# Pairing strands with NADH-quinone oxidoreductase subunit C

An exposed stretch of β-sheet poses a double chemical problem: a binder must meet its backbone hydrogen-bonding groups while accommodating a mix of oily and charged side chains. Here that surface belongs to NADH-quinone oxidoreductase subunit C from Mycolicibacterium vinylchloridicum. All structures and binding effects below come from computer prediction, with no laboratory measurement behind them.

Target sequence: MFGISGSGDTSGYGRLVREVALPGSTPRPYGGYFDELVDRLAEVLGADAFGAAVERIVVFRGQLTLEIRRQHLVSVAQVLRDDEQLRFELCCGVSGVHYPDDAGRELHAFYPLMSITHNRRVQLEVACRD

Starting minibinder, 92 residues: GKKKYEFTQYLKPQPFKLVIDNQALVNVDPGEKVTIEVTIIIEDEDGKELLKKKQKKKVKKSGIVNFDPVEFENKSNDDGDVIIKQKIEIDN

Structure prediction before any mutation:
């Protein structure tokens, strides 16, 4: 069984361990309200749409970032804004960042969102080629 | 009343250029004023201030309020993240 058998199967270092080559999501539990937030987003979008939209989930220094594929940014943001349990209705200043050394993904946009209703925060990140 | 909001962001310690754009859609009742203050603070990992920009706008009419873009360039691969703090204060 590829990918589940680190206990004796050396072939597990290929595609299924790609988080070593492409840093993966933070493992569950995310902590605080983050687990509930991500669960609700996945519930409202549905598993297929969530998997298509969300590239990575990162918790770093007490902040939740959802790395979103560009073509899905608007649909994810609309769900985050409109769903009664989410209600991320405030966007702080949008940040555009150019990392020249991040080949193929030099331009990053960060959307710092706040739910005033629920007193919660989440950041969306989109990366693309310049 | 006065309401305050803050968001903190961490950027990895690589050379980068940054632009932050703030825009607010404001509803103003007749005869009233709304003051919006945006403070952008950029710090290194040790809390040393690298940039601070404060912009305040007073509006008497409903509509979109645009703030000037805030620009910053990190030229080094020094140790530690660059910290961006955005503080928004609304007084009406």
């Amino acid at each position: 069984m590829f990918g589940i058998s680190g206990s004796g199967d050396t072939s597990g270092y290929g595609r299924l361990v790609r988080e070593v080559a492409l840093p993966g999501s933070t493992p569950r539990p995310y902590g605080g309200y983050f687990d509930e937030l991500v669960d609700r987003l996945a519930e409202v979008l549905g598993a297929d749409a969530f998997g298509a939209a969300v590239e990575r989930i990162v918790v770093f220094r007490g902040q939740l970032t959802l790395e979103i594929r560009r073509q899905h940014l608007v649909s994810v943001a609309q769900v985050l804004r409109d769903d009664e349990q989410l209600r991320f209705e405030l966007c702080c200043g949008v940040s555009g960042v150019h990392y020249p050394d991040d080949a193929g993904r030099e331009l990053h946009a960060f959307y710092p969102l706040m739910s005033i209703t629920h007193n919660r925060r989440v950041q969306l990140e989109v990366a693309c080629r310049d | 009343g006065k309401k305050k909001y803050e968001f903190t962001q961490y950027l990895k310690p690589q050379p980068f250029k940054l632009v932050i754009d703030n825009q607010a859609l404001v509803n103003v009742d007749p005869g009233e004023k709304v003051t919006i203050e945006v403070t952008i603070i950029i710090e290194d990992e040790d809390g040393k201030e690298l940039l601070k920009k404060k912009q305040k706008k007073k509006v008497k009419k409903s509509g979109i309020v645009n703030f000037d873009p805030v620009e910053f360039e990190n030229k080094s691969n020094d140790d530690g993240d660059v910290i961006i703090k955005q503080k928004i204060e609304i007084d009406n």

The binder's first strand runs past the target's Phe60, Phe110 and Arg121, and its second pairs with the target's backbone from Val94 to His98. Each variant carries substitutions in the binder and is compared with the incumbent, the best design so far.

## The first two strands and their connecting loop

Q: What does F16V + V19T do on the second strand?

A: The variant is predicted to bind much more weakly. The binder's Phe16 lies against the target's Val97 and Tyr99, whereas valine meets Pro100 instead. Binder position 19 keeps its backbone bond to the target's Gly96, but the binder's Lys12 loses its salt bridge to the target's Asp102. Valine may be too short to replace the ring.

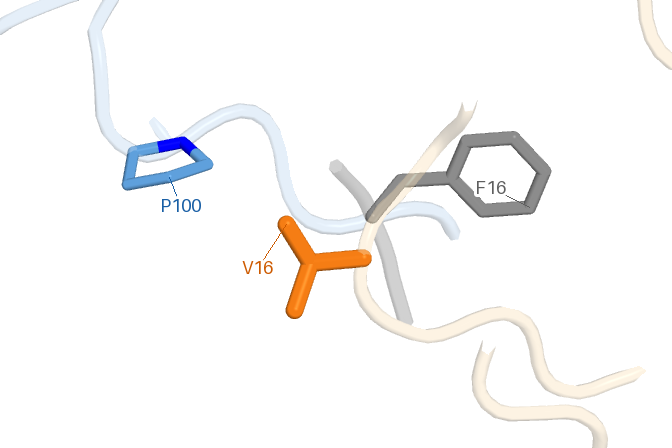
F16V beside the target's Pro100, with the old binder laid onto the new pose; close-ups show old side chains in gray, new ones in orange and target residues in blue. Only one of the repeated predictions is pictured each time, with dashes for its possible hydrogen bonds; the text counts only contacts that most of the models share.

Q: How does F7H + T8L + K12E + F16W fare?

A: This is expected to be a far weaker binder. At binder position 7, histidine hydrogen-bonds to the target's Gln123 but gives up phenylalanine's contacts with Arg121 and Val122. The binder's Glu12 loses hold of the target's Tyr99 and Asp102, plausibly because the acids repel. Binder positions 8 and 16 keep their partners.

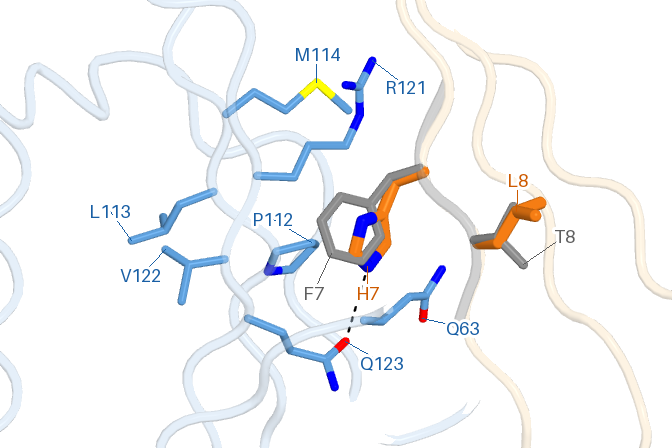
F7H + T8L with the target's Gln63, Pro112, Arg121 and Gln123.

Q: What follows from T8E + K12R + F16Y + I20L?

A: Much weaker binding is predicted, and the binder cannot be placed reliably. Arginine preserves the charge that the binder's Lys12 offers the target's Asp102, and tyrosine preserves a ring at binder position 16, yet these similarities do not save the combination. No single cause can be identified.

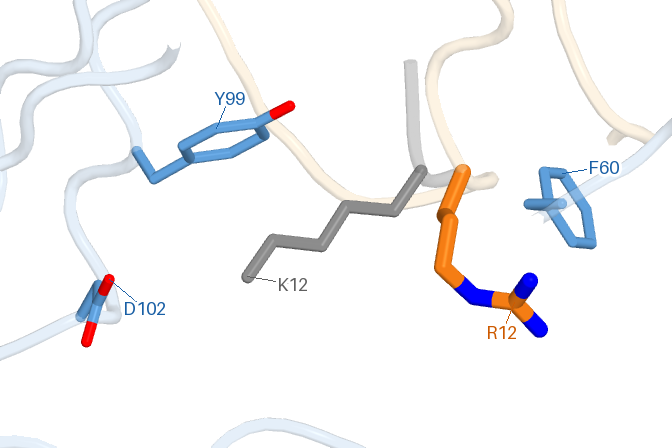
K12R with the target's Phe60, Tyr99 and Asp102.

Q: How does the second strand take L18N + V19F?

A: The design is expected to bind far more weakly, with no dependable placement. In the incumbent, the binder's Leu18 rests on the target's Ser95, and its Val19 bonds to the target's Gly96 backbone. Asparagine favors strands less than leucine does and may unsettle this pairing, though the bulkier phenylalanine could also contribute.

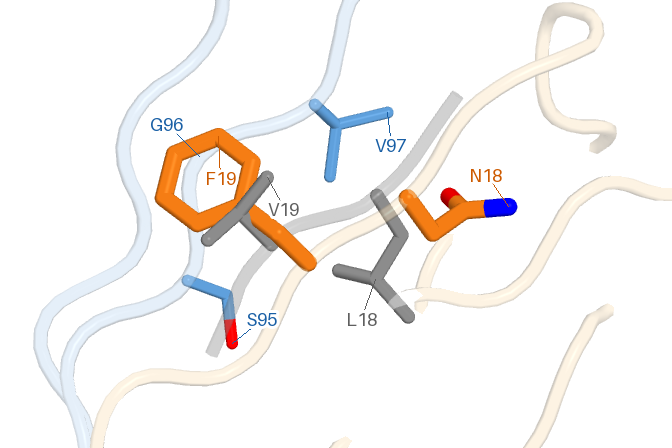
L18N + V19F near the target's Ser95, Gly96 and Val97, with the variant laid onto the earlier design's pose.

## Along the sheet, from the target's Phe60 to Phe110

Q: What happens with Y10R + I20M?

A: The variant is predicted to bind more tightly and becomes the incumbent. The binder's Tyr10 touches the target's Phe60, Arg61 and Gln63; arginine keeps only Phe60, a ring suited to its long chain and flat cationic tip. The binder's Met20 trades the target's Gly93 for glancing contact with Val94 and Ser95. Meanwhile, the binder's Phe7 gains the target's Cys92 and Leu113 while leaving Gln123, so reseating of the first strand may matter.

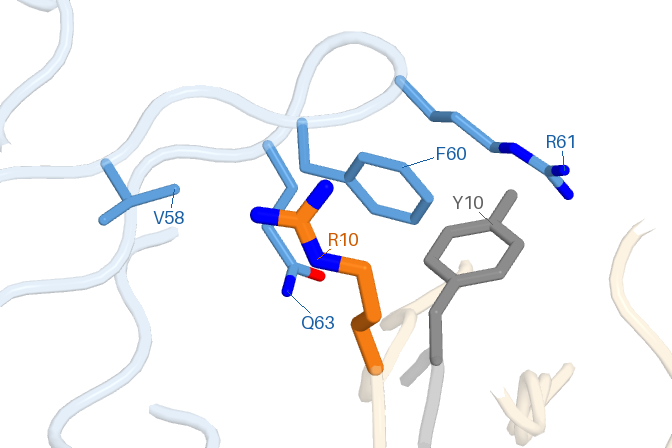
Y10R with the target's Val58, Phe60, Arg61 and Gln63.

Q: What is the effect of Q9I + L18A?

A: A stronger binder is expected, and both substitutions carry forward. The binder's Ile9 gives up glutamine's hydrogen bond to the target's Ser95 but stays against Phe110, a good match for a nonpolar, strand-favoring residue. The binder's Ala18, like the leucine before it, only brushes the target. Nearby, the binder's Asp21 gains side-chain contact with the target's Val94, and its Asn22 bonds to the target's Cys92 backbone. The credit cannot be divided.

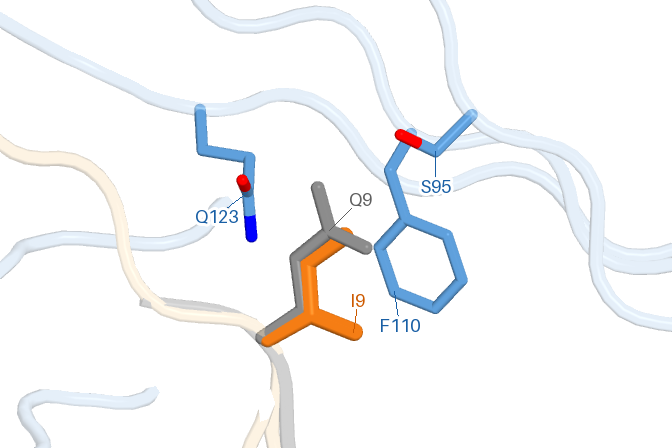
Q9I with the target's Ser95, Phe110 and Gln123.

Q: Where does E6F + I9Q + A18P + I83V lead?

A: It is predicted to bind much more weakly, and its position on the target is uncertain. The binder loses Ile9 from beside the target's Phe110 and shortens Ile83, which touches the target's Phe60 and Arg61. Proline at binder position 18 is a plausible culprit, since it lacks a backbone NH and distorts strands.

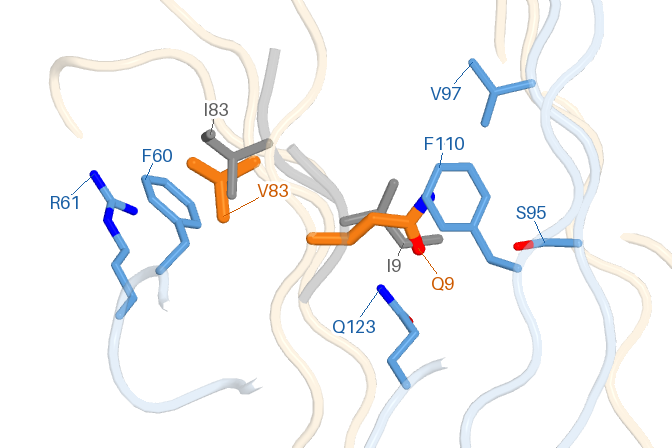
I9Q + I83V with the target's Phe60, Arg61, Ser95 and Phe110.

Q: What about R10A + K17Y + A18E + Q23K?

A: Far weaker binding is expected, and no trustworthy complex emerges. Alanine removes the long binder side chain that meets the target's Phe60. The binder's Lys17 and Gln23, also replaced, bond to the target's backbone at His98 and at Cys91 and Cys92, respectively. Any of these disturbances could contribute.

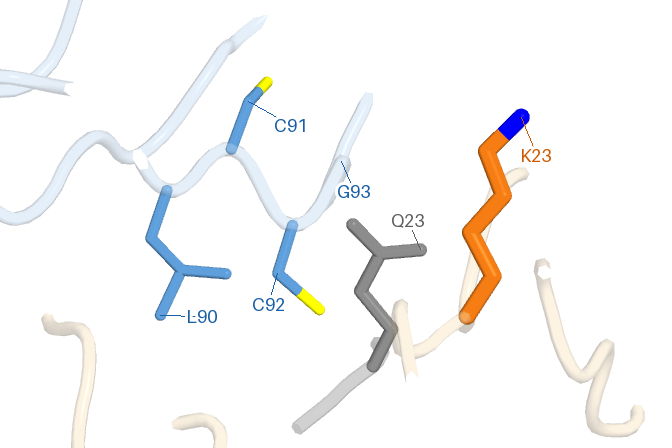
Q23K with the target's Leu90, Cys91, Cys92 and Gly93.

Q: How does R10P + A18E + N22T + Q86N compare?

A: It is predicted to bind much more weakly. The binder's Pro10 still touches the target's Phe60, and its Glu18 brings a charge against the target's oily Val97. The binder's Thr22 loses the hydrogen bond to the target's Cys92 backbone, and its shorter Asn86 loses the one to the target's Ser95. Strand strain and poorer polar matching may add up.

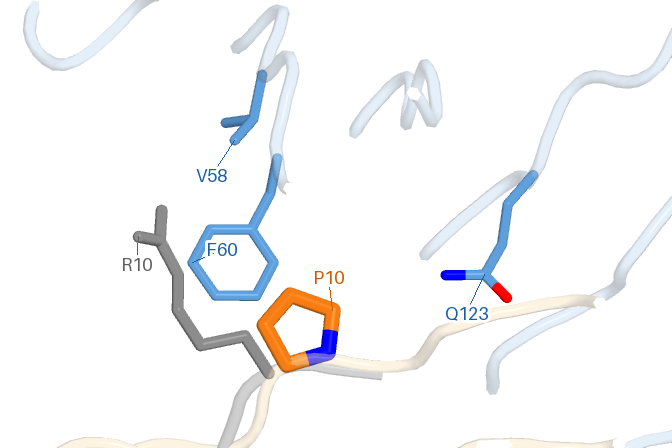
R10P with the target's Val58, Phe60 and Gln123.

## The first strand and its neighbors

Q: What does Y5D + Q86I change?

A: Predicted binding stays about the same, so the incumbent remains. Like tyrosine, the binder's Asp5 touches the target's Met114, and it adds a salt bridge to Arg121. The binder's Ile86 cannot hydrogen-bond to the target's Ser95, and its Phe7 loses the target's Leu113. Gains and losses may cancel.

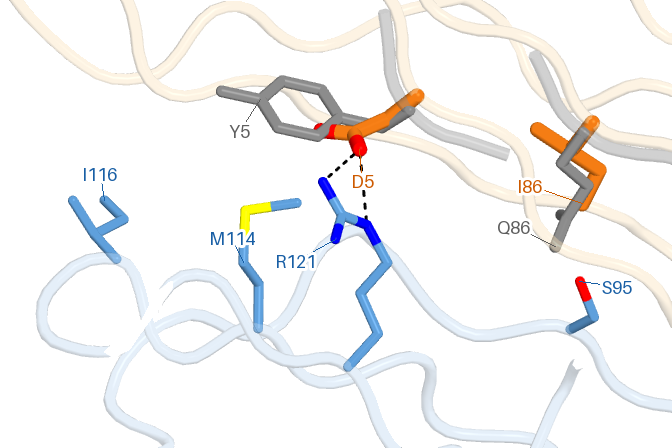
Y5D + Q86I with the target's Ser95, Met114 and Arg121.

Q: What comes of Y5V + I9H + F16Y + K17Y?

A: A much weaker binder is expected. All four positions keep their partners, and the binder's His9 even adds a hydrogen bond to the target's Gln123. However, the binder's Thr8 loses its backbone bond to that same residue, and its Leu11 leaves the target's Phe110. The contacts explain the large drop only partly.

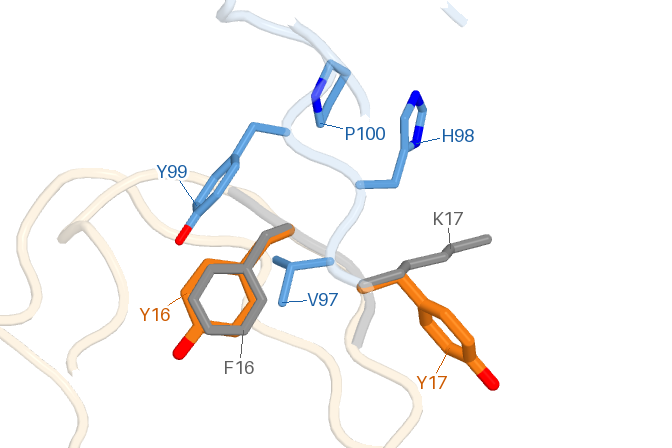
F16Y + K17Y with the target's Val97, His98, Tyr99 and Pro100.

Q: How does the interface respond to I9W + P15I?

A: The variant is predicted to bind far more weakly. The binder's Trp9 reaches the target's Gln123 as well as Phe110, but neighboring Thr8 loses its backbone bond to the target's Gln63, while the binder's Glu6 gains one. The large ring may displace the strand. Binder position 15 only grazes the target either way, though losing proline could loosen its loop.

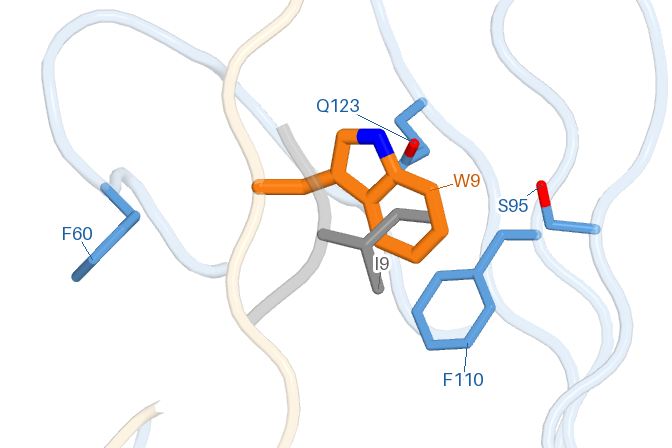
I9W with the target's Phe60, Ser95, Phe110 and Gln123.

Q: What results from F7P + L25V?

A: Much weaker binding is predicted, with the binder sitting differently. Its Phe7 nestles among the target's Cys92, Pro112, Leu113 and Arg121, whereas proline meets Tyr111 instead. Binder position 25 moves from the target's Leu90 to Leu16. Removing the ring and kinking the strand probably costs an anchor.

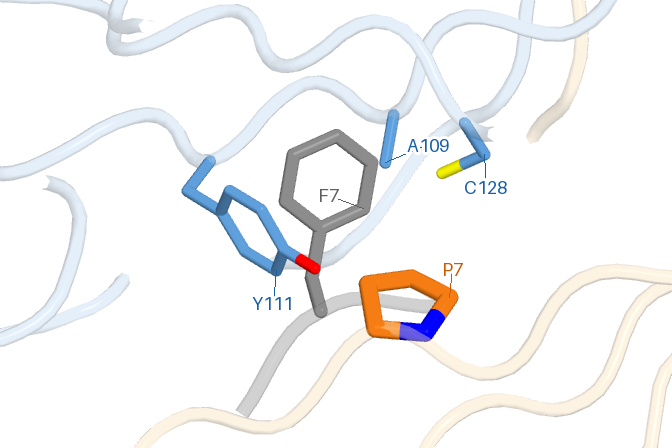
F7P with the target's Ala109, Tyr111 and Cys128, with the old binder laid onto the new pose.

Q: And F7Q + Q14M + F16I + N22L?

A: This is expected to be a far weaker binder, and its placement is unresolved. Polar glutamine replaces the binder's Phe7 in largely nonpolar surroundings. Binder residues 14 and 16, both against the target's Tyr99, also change, and leucine cannot make a side-chain hydrogen bond at binder position 22. The causes are inseparable.

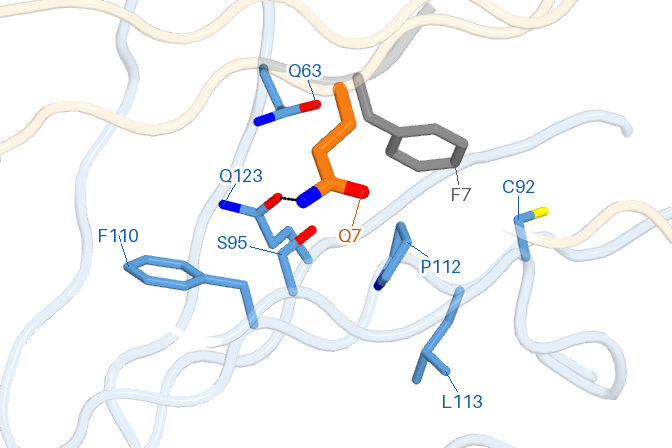
F7Q with the target's Cys92, Pro112, Leu113 and Gln123.

## The target's Arg121, Arg61 and paired edge

Q: What does Y5D + K17H do?

A: It is predicted to bind about as tightly as the incumbent and is not kept. The binder's Asp5 again forms a salt bridge with the target's Arg121, this time leaving Met114. The binder's His17 retains the backbone bond to the target's His98. An exposed salt bridge may offer little net gain because water already solvates both charges.

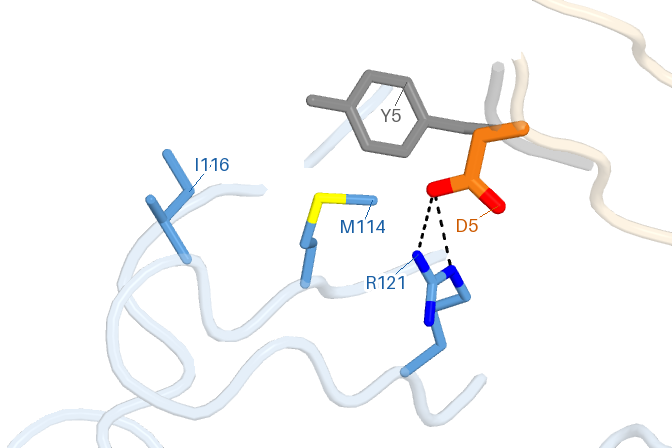
Y5D with the target's Met114, Ile116 and Arg121.

Q: How does F7V + K85L turn out?

A: The variant is expected to bind much more weakly. Leucine removes the binder's positive Lys85 from near the target's Arg61, but the binder changes position and neither new residue keeps a lasting contact. Valine is probably too small for the space Phe7 fills, consistent with the other replacements of that binder ring.

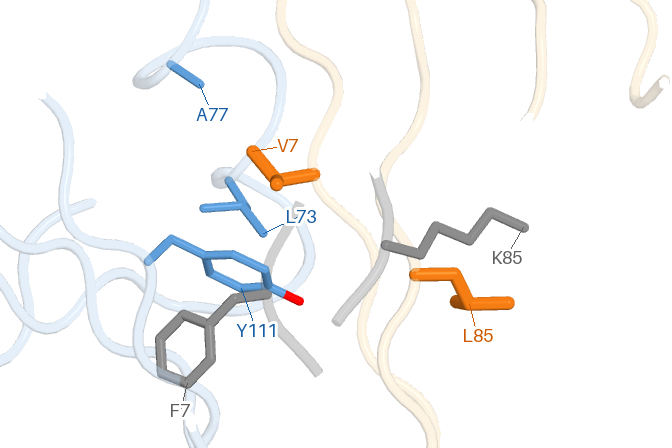
F7V + K85L with the target's Leu73, Ala77 and Tyr111, with the old binder laid onto the new pose.

Q: What is the outcome of T8I + F16M + D21L + E43D?

A: The variant is predicted to bind more tightly and becomes the incumbent. The binder's Ile8 keeps its backbone bonds to the target's Gln63 and Gln123 and extends its contact from Phe60 to Arg61. The binder's Met16 still covers the target's Val97 and Tyr99, and its Leu21 replaces a charge beside the target's Val94 while preserving their backbone bond. The binder's Asp43 loses a faint contact with the target's Arg61. Better nonpolar matching is a plausible reason, though no substitution is isolated.

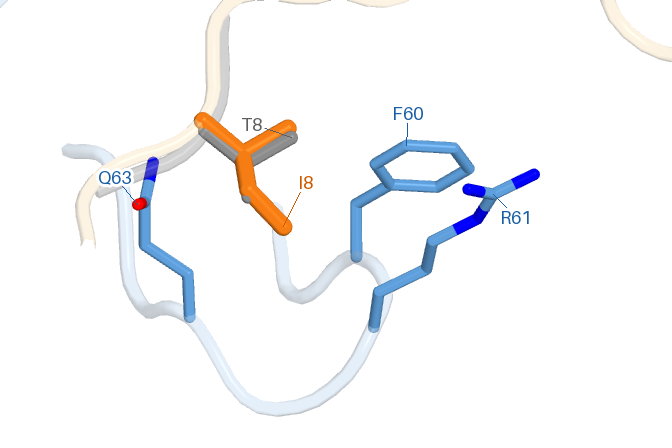
T8I with the target's Phe60, Arg61 and Gln63.

## The whole interface

The best design combines Y10R + I20M, Q9I + L18A and T8I + F16M + D21L + E43D. It is predicted to bind much more tightly than the start, with a confidently modelled interface.

Final sequence: GKKKYEFIIRLKPQPMKAVMLNQALVNVDPGEKVTIEVTIIIDDEDGKELLKKKQKKKVKKSGIVNFDPVEFENKSNDDGDVIIKQKIEIDN

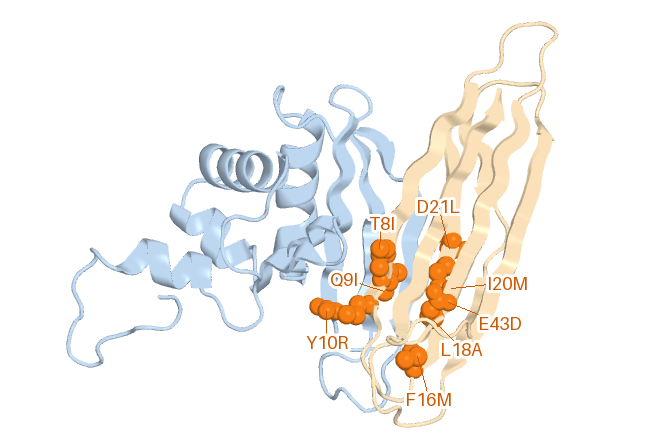
The final complex, with the target in pale blue, the binder in pale orange and side chains that differ from the start as orange spheres.

The predictions favor intact backbone pairing, from binder positions 17, 19, 21 and 23 to the target's His98, Gly96, Val94 and Cys92, and from binder position 8 to the target's Gln63 and Gln123. They favor phenylalanine at binder position 7 beside the target's Pro112 and Leu113, isoleucine at 8 and arginine at 10 against the target's Phe60, and isoleucine at 9 against the target's Phe110. Further along the binder, they favor lysine at 12 near the target's Asp102, flexible methionine at 16 over the target's Val97 and Tyr99, small alanine at 18, and leucine at 21 beside the target's Val94.

They disfavor proline at binder positions 7, 10 and 18, small or polar residues at 7, larger rings at 9 and acids at 12 or 18, while a salt bridge to the target's Arg121 brings no evident gain. Because every variant combines substitutions, these preferences remain inferences.